The starting design is a 92-residue minibinder that sits against a RidA family protein.

Target sequence: MSRITIITDGAPQPVGPYSQGIKAENLVFVSGQIALDPETGKLIDGDIKEQTQRALKNVESVLTAGNSSLDGAVKVTVYLSDIADFPIVNDVFGEFFSKQPPAREAVQVAGLPKGAKIEISAIGLARS

Starting design: NNLSPEEIAEAAAERFLKPFFKALNEALDAIKEAPPDADPEEVLLVQFKRSPVDLDDFLRKVRERVKERGAKVNLEVKEIGEDVFVEVRLTR

Computed backbone of the complex, before any changes:
Amino acid sequence: MSRITIITDGAPQPVGPYSQGIKAENLVFVSGQIALDPETGKLIDGDIKEQTQRALKNVESVLTAGNSSLDGAVKVTVYLSDIADFPIVNDVFGEFFSKQPPAREAVQVAGLPKGAKIEISAIGLARS
Amino acid sequence: NNLSPEEIAEAAAERFLKPFFKALNEALDAIKEAPPDADPEEVLLVQFKRSPVDLDDFLRKVRERVKERGAKVNLEVKEIGEDVFVEVRLTR
């Protein structure tokens, strides 16, 4: 069918030419999320664990706005400023994805917006 | 700045509505720019979770903006708990 633009105040607002999420058919595509506070738009002052939790909550908000959920996630891409943080990220993922975990990739990058430690994007299945 | 809770809520609402109306205008531009024999449709799915919103006022403003731009709108509202979902379906 048509492309649906997802807009929610439960996740940080876009600061550039992109959408928080796009729904096409039964798939919800979530823009890369860093650990921004949804109310202030500022990066939280937290370690990798706290930033991973905040980023996953931002992803969850966009998925939920598109009638999906973290349980509905089928693909997650993780970008790290330091790959040494991966074991901590894995532990947090275990708390958020306890059932059928999504397909995942994780890579180290040269830099992330606002000096974030982690960025997460996702694709989820919407309920029919 | 030591903003009151009310001032914090108002700032959050403005932070949300500005991007929404930008997205609405972009969708309306796409409707207008579609070929004359097309049947264009644009859909926005909006969730109000945190920001206070006067729902009736929001819906009125959306209808006015769409009419001003020469398009048609169907608005569907669902309230689930404290969340409000609005589907904005735009056509020529």

The binder's first strand pairs with a target strand, with Val43, Leu45 and Gln47 making backbone hydrogen bonds along the target's Thr5 to Asp9. Its first helix lies alongside, where Phe16 and Phe20 rest on the target's Ile7 and Arg15 bonds to the backbone of the target's Glu39. All structures here are modeled, and every verdict on binding is computed rather than measured. Each round's swaps are made in the binder and compared with the working design, the best so far.

## Round 1

What do Phe16Tyr, Val43Ala and Gln47Val do to the starting design?

Prediction: The variant comes out far behind and is dropped. On the helix, Phe16 covers the target's Ile7, Thr8 and Asp9, whereas Tyr16 only grazes Asp9. On the strand, Ala43 keeps its contacts, but Val47 has no polar side chain and loses the hydrogen bond to the target's Thr8. Either loss could contribute.

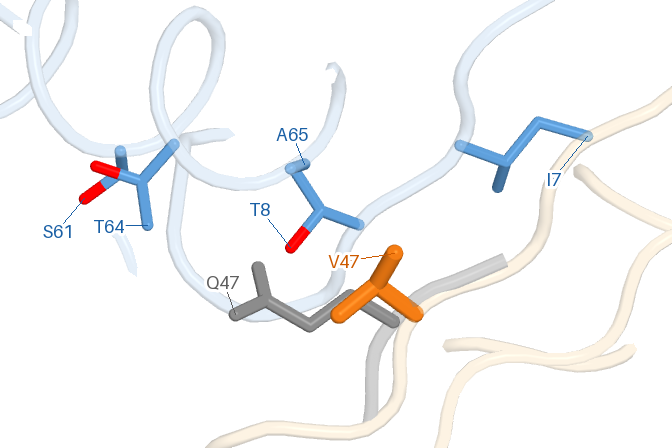
Gln47Val near the target's Ile7, Thr8 and Ala65, with the old side chain gray, the new one orange and target residues blue. Each close-up shows one of several predicted models, with close polar atoms joined by dashes; the text follows the consensus of the predictions, so the two can differ.

## Round 2

How do Pro19Tyr, Leu44His and Gln47Asn fare?

Prediction: They outperform the start in silico and give the new working design. Pro19 touches only the target's Gln13, while the larger Tyr19 also reaches Ile7 and Pro14. His44 adds the target's Ile7 to its Thr5 contact, and Asn47, a shorter amide, preserves the bond to Thr8. Binder Phe20 slips off Ile7, but Ile8 and Ala12 settle against the target's Glu39. Broader packing plausibly explains the shared gain.

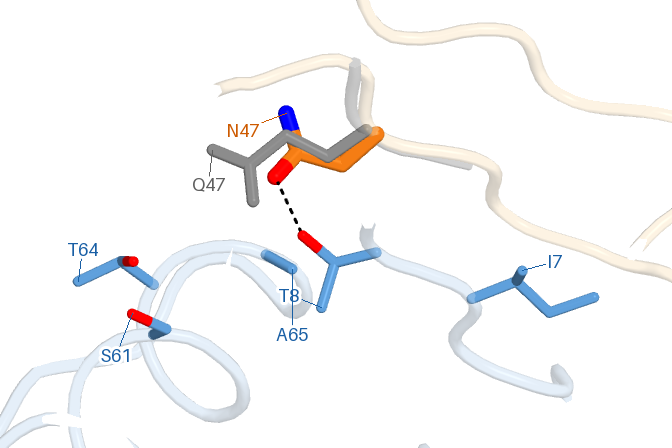
Gln47Asn beside the target's Ile7, Thr8 and Ala65.

## Round 3

What follows from Ile8Leu, Asn47Asp and Lys49Thr?

Prediction: Binding is predicted to diminish sharply, so the working design stays. Helix residue Leu8 loosens its hold on the target's Glu39. Asp47 keeps the contacts of Asn47, and Thr49 trades packing on the target's Gly10 for another hydrogen bond to Asp9. Contacts explain little here, but adding a negative charge and removing a positive one near Asp9 may be costly.

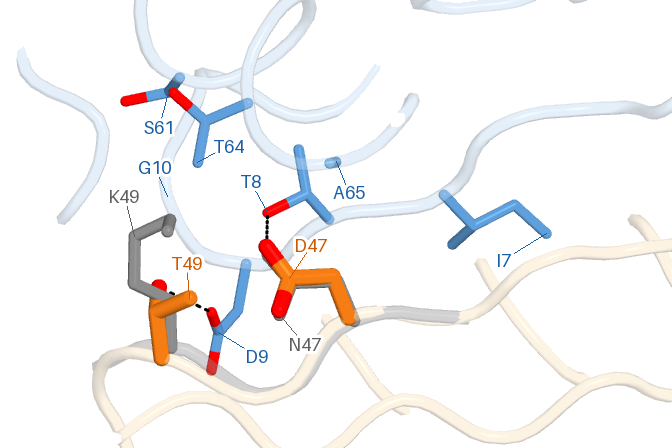
Asn47Asp and Lys49Thr with the target's Thr8, Asp9, Gly10 and Ala65.

## Round 4

Where do Val43His, Phe48Asn and Lys49Asp leave this strand?

Prediction: The design underperforms badly in silico and is set aside. His43 keeps valine's contacts and Asn48 leans on the target's Asp9, but Asp49 loses the target's Gly10. Binder Tyr19 and Asn47 also shed packing on the target's Gln13 and Thr8, respectively. Repulsion between Asp49 and Asp9 is a possible cause.

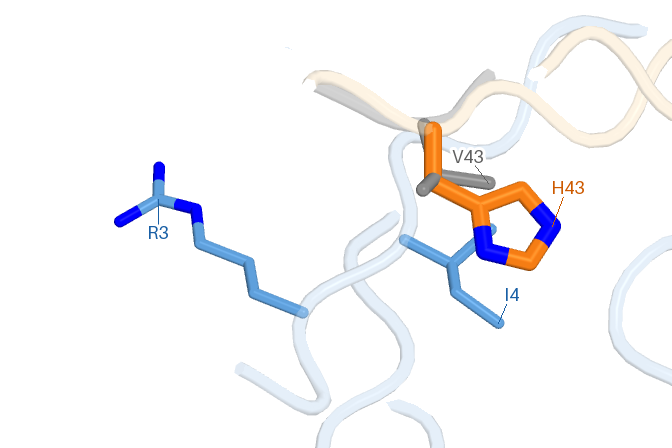
Val43His next to the target's Arg3 and Ile4.

## Round 5

What happens with Tyr19Leu, Arg50Ile and Phe85Ile?

Prediction: This set comes out behind and is not kept. The binder docks differently, and none of the new residues holds a steady contact. Gone are the packing of Tyr19, the loop contacts of Arg50 with the target's Asp9 and Gly10, and the third strand's touch on the target's Ala65 through Phe85. The shift obscures each swap's role.

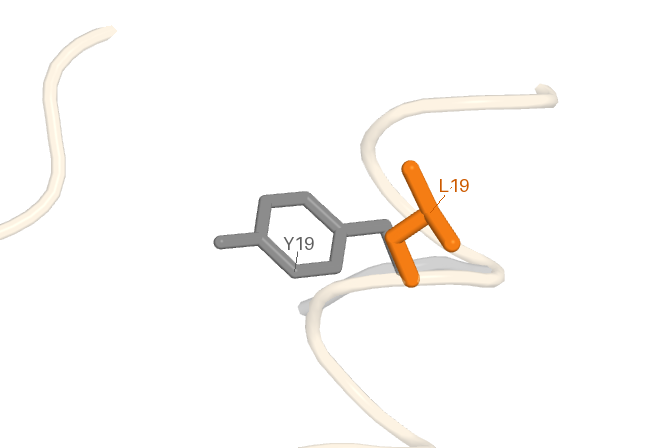
Tyr19Leu, with the old binder laid onto the new pose and no target residue near enough to draw.

## Round 6

How does the design respond to Phe16Tyr, Glu41Phe and Phe85Tyr?

Prediction: It falls far behind and is discarded. The model cannot place it reliably, so the new contacts are unknown. Loop residue Glu41 has no lasting contact to lose, while both phenylalanines lie against the target. Tyr16 also appears in round 1, hinting that its hydroxyl fits poorly, though it is never tested alone.

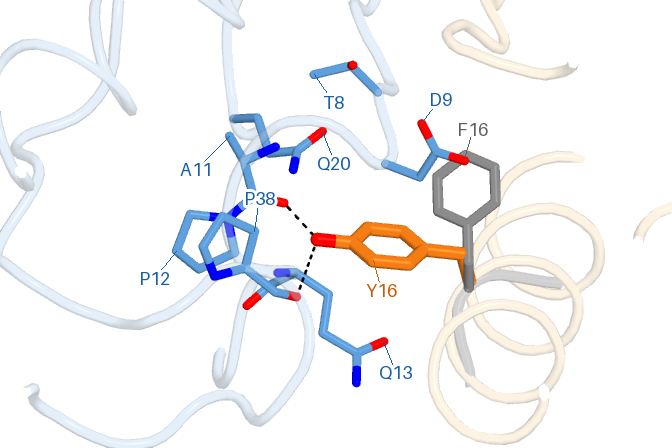
Phe16Tyr among the target's Thr8, Asp9, Gln13 and Pro38.

## Round 7

What is the effect of Ala23Met, Leu45Trp and Lys49Pro?

Prediction: They are predicted to diminish binding greatly and are left behind. This is despite new contacts: helix residue Met23 packs against the target's Ile7, and Trp45 bonds to the backbone of the target's Ala65. Pro49, lacking a backbone NH, loses the hydrogen bond to the target's Asp9, and binder Ala12 leaves Glu39. The lost bond or crowding by tryptophan may outweigh the additions.

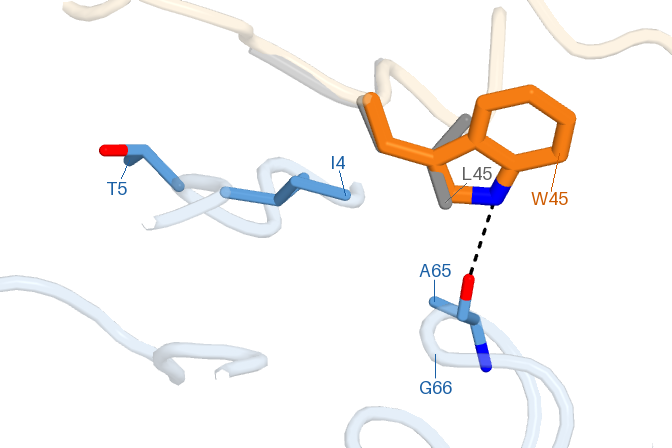
Leu45Trp beside the target's Ile4, Thr5 and Ala65.

## Round 8

What comes of Arg15Phe and Phe85Met?

Prediction: The pair underperforms in silico, and the working design stands. Met85 still touches the target's Ala65. Phe15 cannot make arginine's hydrogen bond to the target's Glu39 backbone and instead rests on Gln13, which binder Tyr19 releases. Losing a positive hydrogen-bond donor by this acidic loop is a plausible cost.

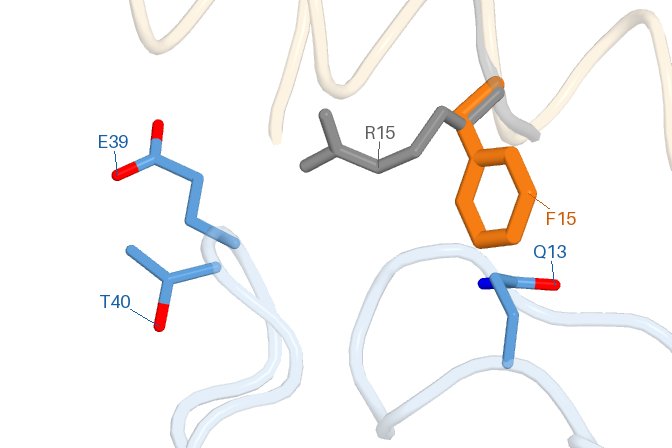
Arg15Phe with the target's Gln13, Glu39 and Thr40.

## Round 9

How do Ala12Leu, Leu45Gln and Ser51Val compare?

Prediction: They come out behind and are not adopted. The binder shifts, leaving all three positions without stable contact. The packing of Ala12 on the target's Glu39 disappears, as does the pairing of Leu45 with the target's Thr5 and Ile7. Glutamine can form the same backbone bonds, so the contacts do not explain the move.

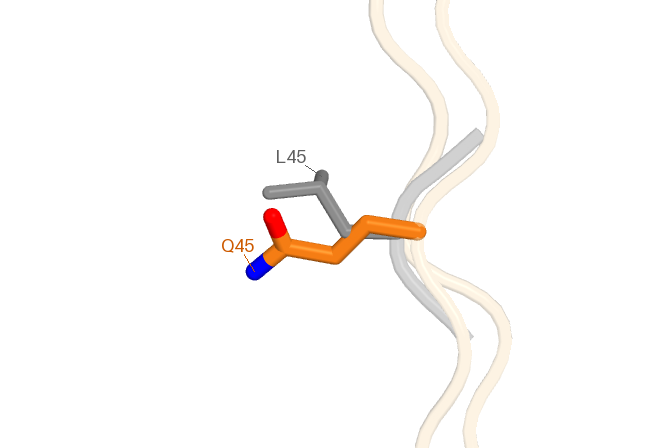
Leu45Gln, with the old binder overlaid on the new pose and no target residue within drawing range.

## Round 10

What do Ala9Glu, Ala12Val and Val46Ile bring?

Prediction: Computed binding diminishes, and the swaps are dropped. Val12 still meets the target's Glu39, and Ile46 skims the target's Ile7 as valine does. However, binder Glu9 loses alanine's faint contact with Glu39, and binder Ile8 also pulls away. Added bulk or like charge may push this end of the helix off the loop.

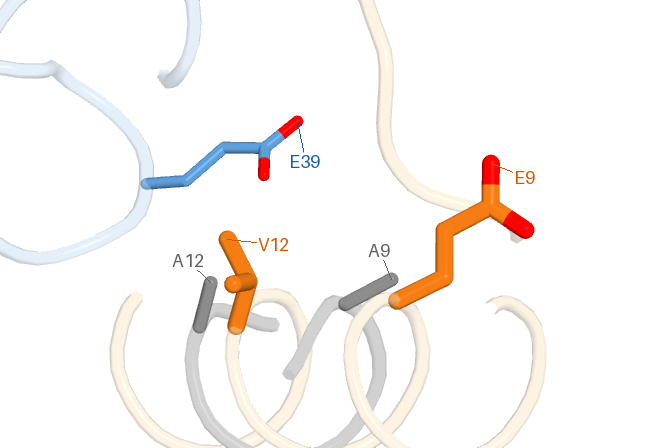
Ala12Val and Ala9Glu near the target's Glu39.

## Round 11

What results from Phe20Lys and Leu45Pro?

Prediction: The variant lands far behind and is rejected, with no trustworthy placement. Leu45 bonds through its backbone to the target's Thr5 and Ile7, a pairing that proline cannot fully sustain. Lys20 also replaces a ring that brushes the nonpolar Ile7 with a charge. Either might unsettle the interface.

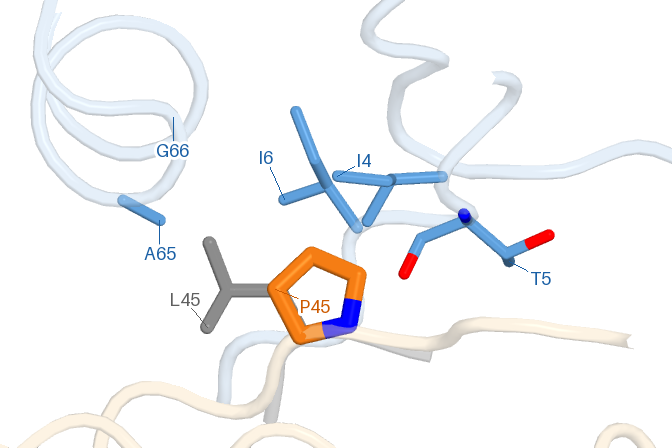
Leu45Pro, laid onto the earlier pose, by the target's Ile4, Thr5 and Ile6.

## Round 12

How do Ile8Val, Val43Pro and Phe85Leu turn out?

Prediction: They underperform by a wide margin in silico and are not retained. No dependable pose emerges. Proline may disrupt the strand where Val43 pairs with the target's Thr5, while the smaller Val8 and Leu85 might reach the target's Glu39 and Ala65 less well.

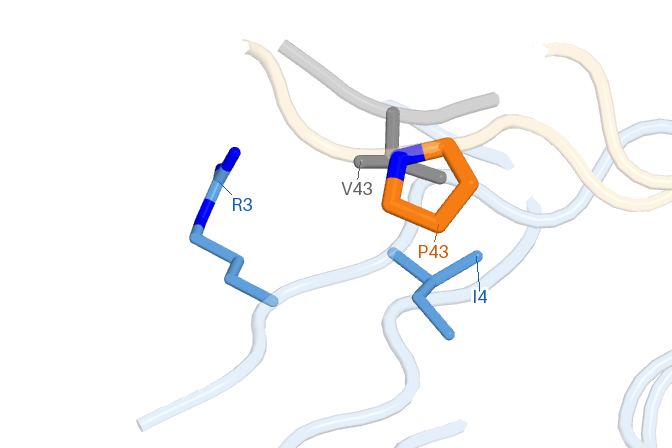
Val43Pro alongside the target's Arg3 and Ile4.

## Round 13

What about Tyr19Glu and Phe85Gln?

Prediction: The variant comes out about level, and the working design is unchanged. It docks differently, with neither polar replacement keeping the ring's target contacts. The contacts do not explain the tie, but it shows that a comparable prediction is possible without these rings in another pose.

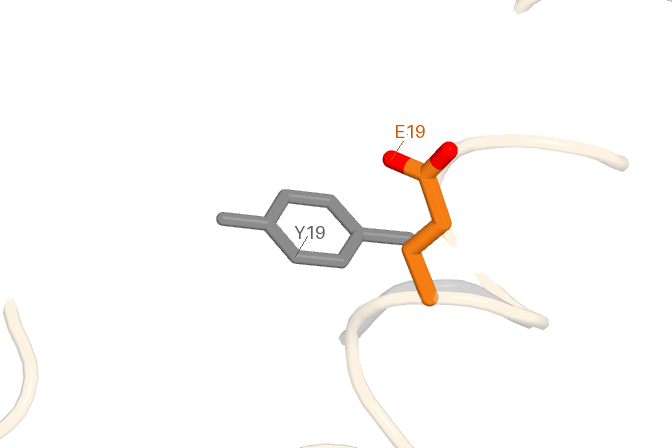
Tyr19Glu, with the old binder placed on the new pose and no target residue close enough to show.

## Round 14

What do Arg50Lys, Ser51Glu and Pro52Lys do in the loop?

Prediction: They are predicted to boost binding and are carried into the working design. Lys50 and Glu51 give up contact with the target's Asp9, but Lys52 forms a salt bridge with the target's Glu39, where proline had no steady partner. Binder Tyr19 exchanges packing on the target's Gln13 for a hydrogen bond to the backbone of the target's Tyr18. These new polar links may account for the gain.

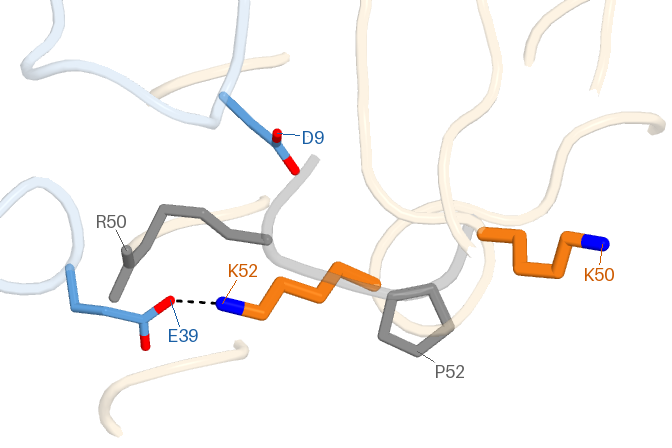
Arg50Lys and Pro52Lys near the target's Asp9 and Glu39, with the old binder laid onto the new pose.

## Round 15

What changes with Ala23Ser and Leu45Ala?

Prediction: The pair comes out ahead and joins the working design. Ser23 only grazes the target's Thr5 and Ile7. Ala45 loses leucine's packing on the target's Ile4 but retains the backbone pairing. The contacts give no clear reason, though a small side chain may let the strands settle more easily.

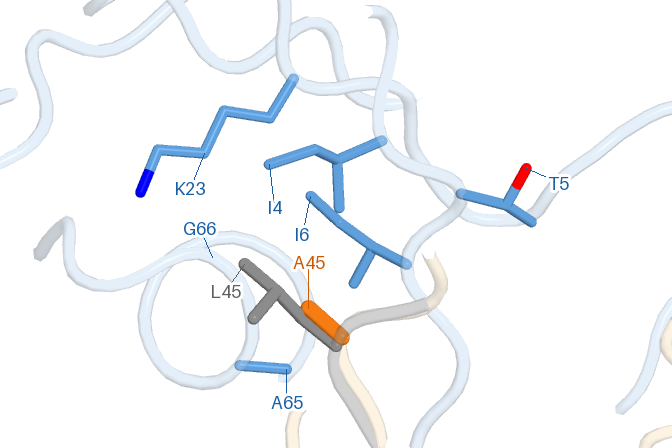
Leu45Ala with the target's Ile4, Thr5, Ile6 and Ala65.

## Round 16

How do His44Leu, Asn47Phe and Phe85Asn perform?

Prediction: They underperform heavily in silico and are dropped, with the binder's position uncertain. Phe47 cannot supply asparagine's side-chain bond to the target's Thr8 and may be too bulky. The swaps also remove the His44 ring from the target's Thr5 and Ile7, and the Phe85 ring from its current partner, the target's Thr64.

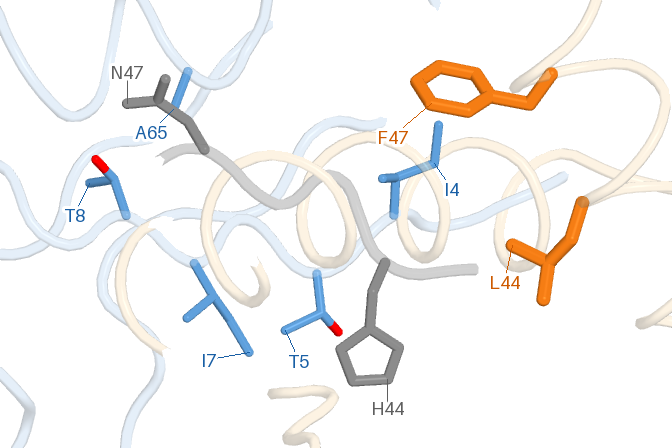
Asn47Phe and His44Leu, laid onto the earlier pose, with the target's Thr5, Ile7, Thr8 and Ala65.

## The final design

The best design combines the swaps from rounds 2, 14 and 15. It comes out far ahead of the start in the prediction, and its interface is modeled with confidence.

Final sequence: NNLSPEEIAEAAAERFLKYFFKSLNEALDAIKEAPPDADPEEVHAVNFKKEKVDLDDFLRKVRERVKERGAKVNLEVKEIGEDVFVEVRLTR

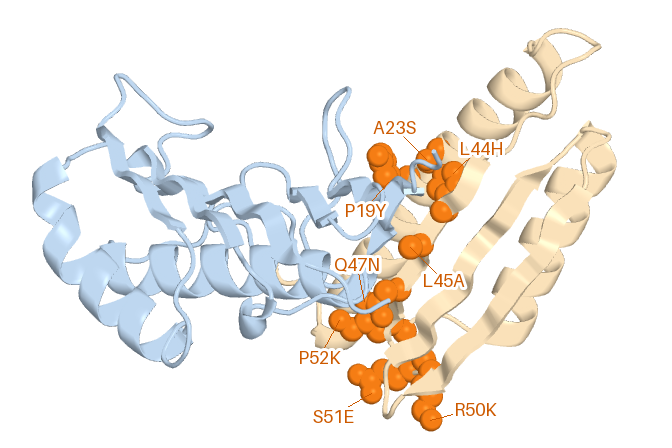
The whole final complex, with the target pale blue, the binder pale orange and side chains that differ from the start as orange spheres.

## What this target wants

The predictions favor a binder strand, positions 43 to 49, that pairs with the target's Thr5 to Asp9. They favor valine at 43 against the target's Ile4, histidine at 44 over Thr5 and Ile7, a small residue at 45, and a neutral amide at 47 to bond with Thr8.

On the helix, the favored design sets aromatic Phe16, Tyr19 and Phe20 around the target's Ile7, with compact Ile8 and Ala12 against the target's Glu39. Positive side chains appear to suit the target's acidic loops: Arg15 and Lys52 at Glu39, and Lys49 by Asp9. Binder Phe85 adds packing at the target's Thr64.

The predictions disfavor variants with proline in the pairing strand, aspartate at 47 or 49, a nonpolar residue at 47, tryptophan at 45 or tyrosine at 16. Because every swap is tested with others, these preferences are inferences from combinations.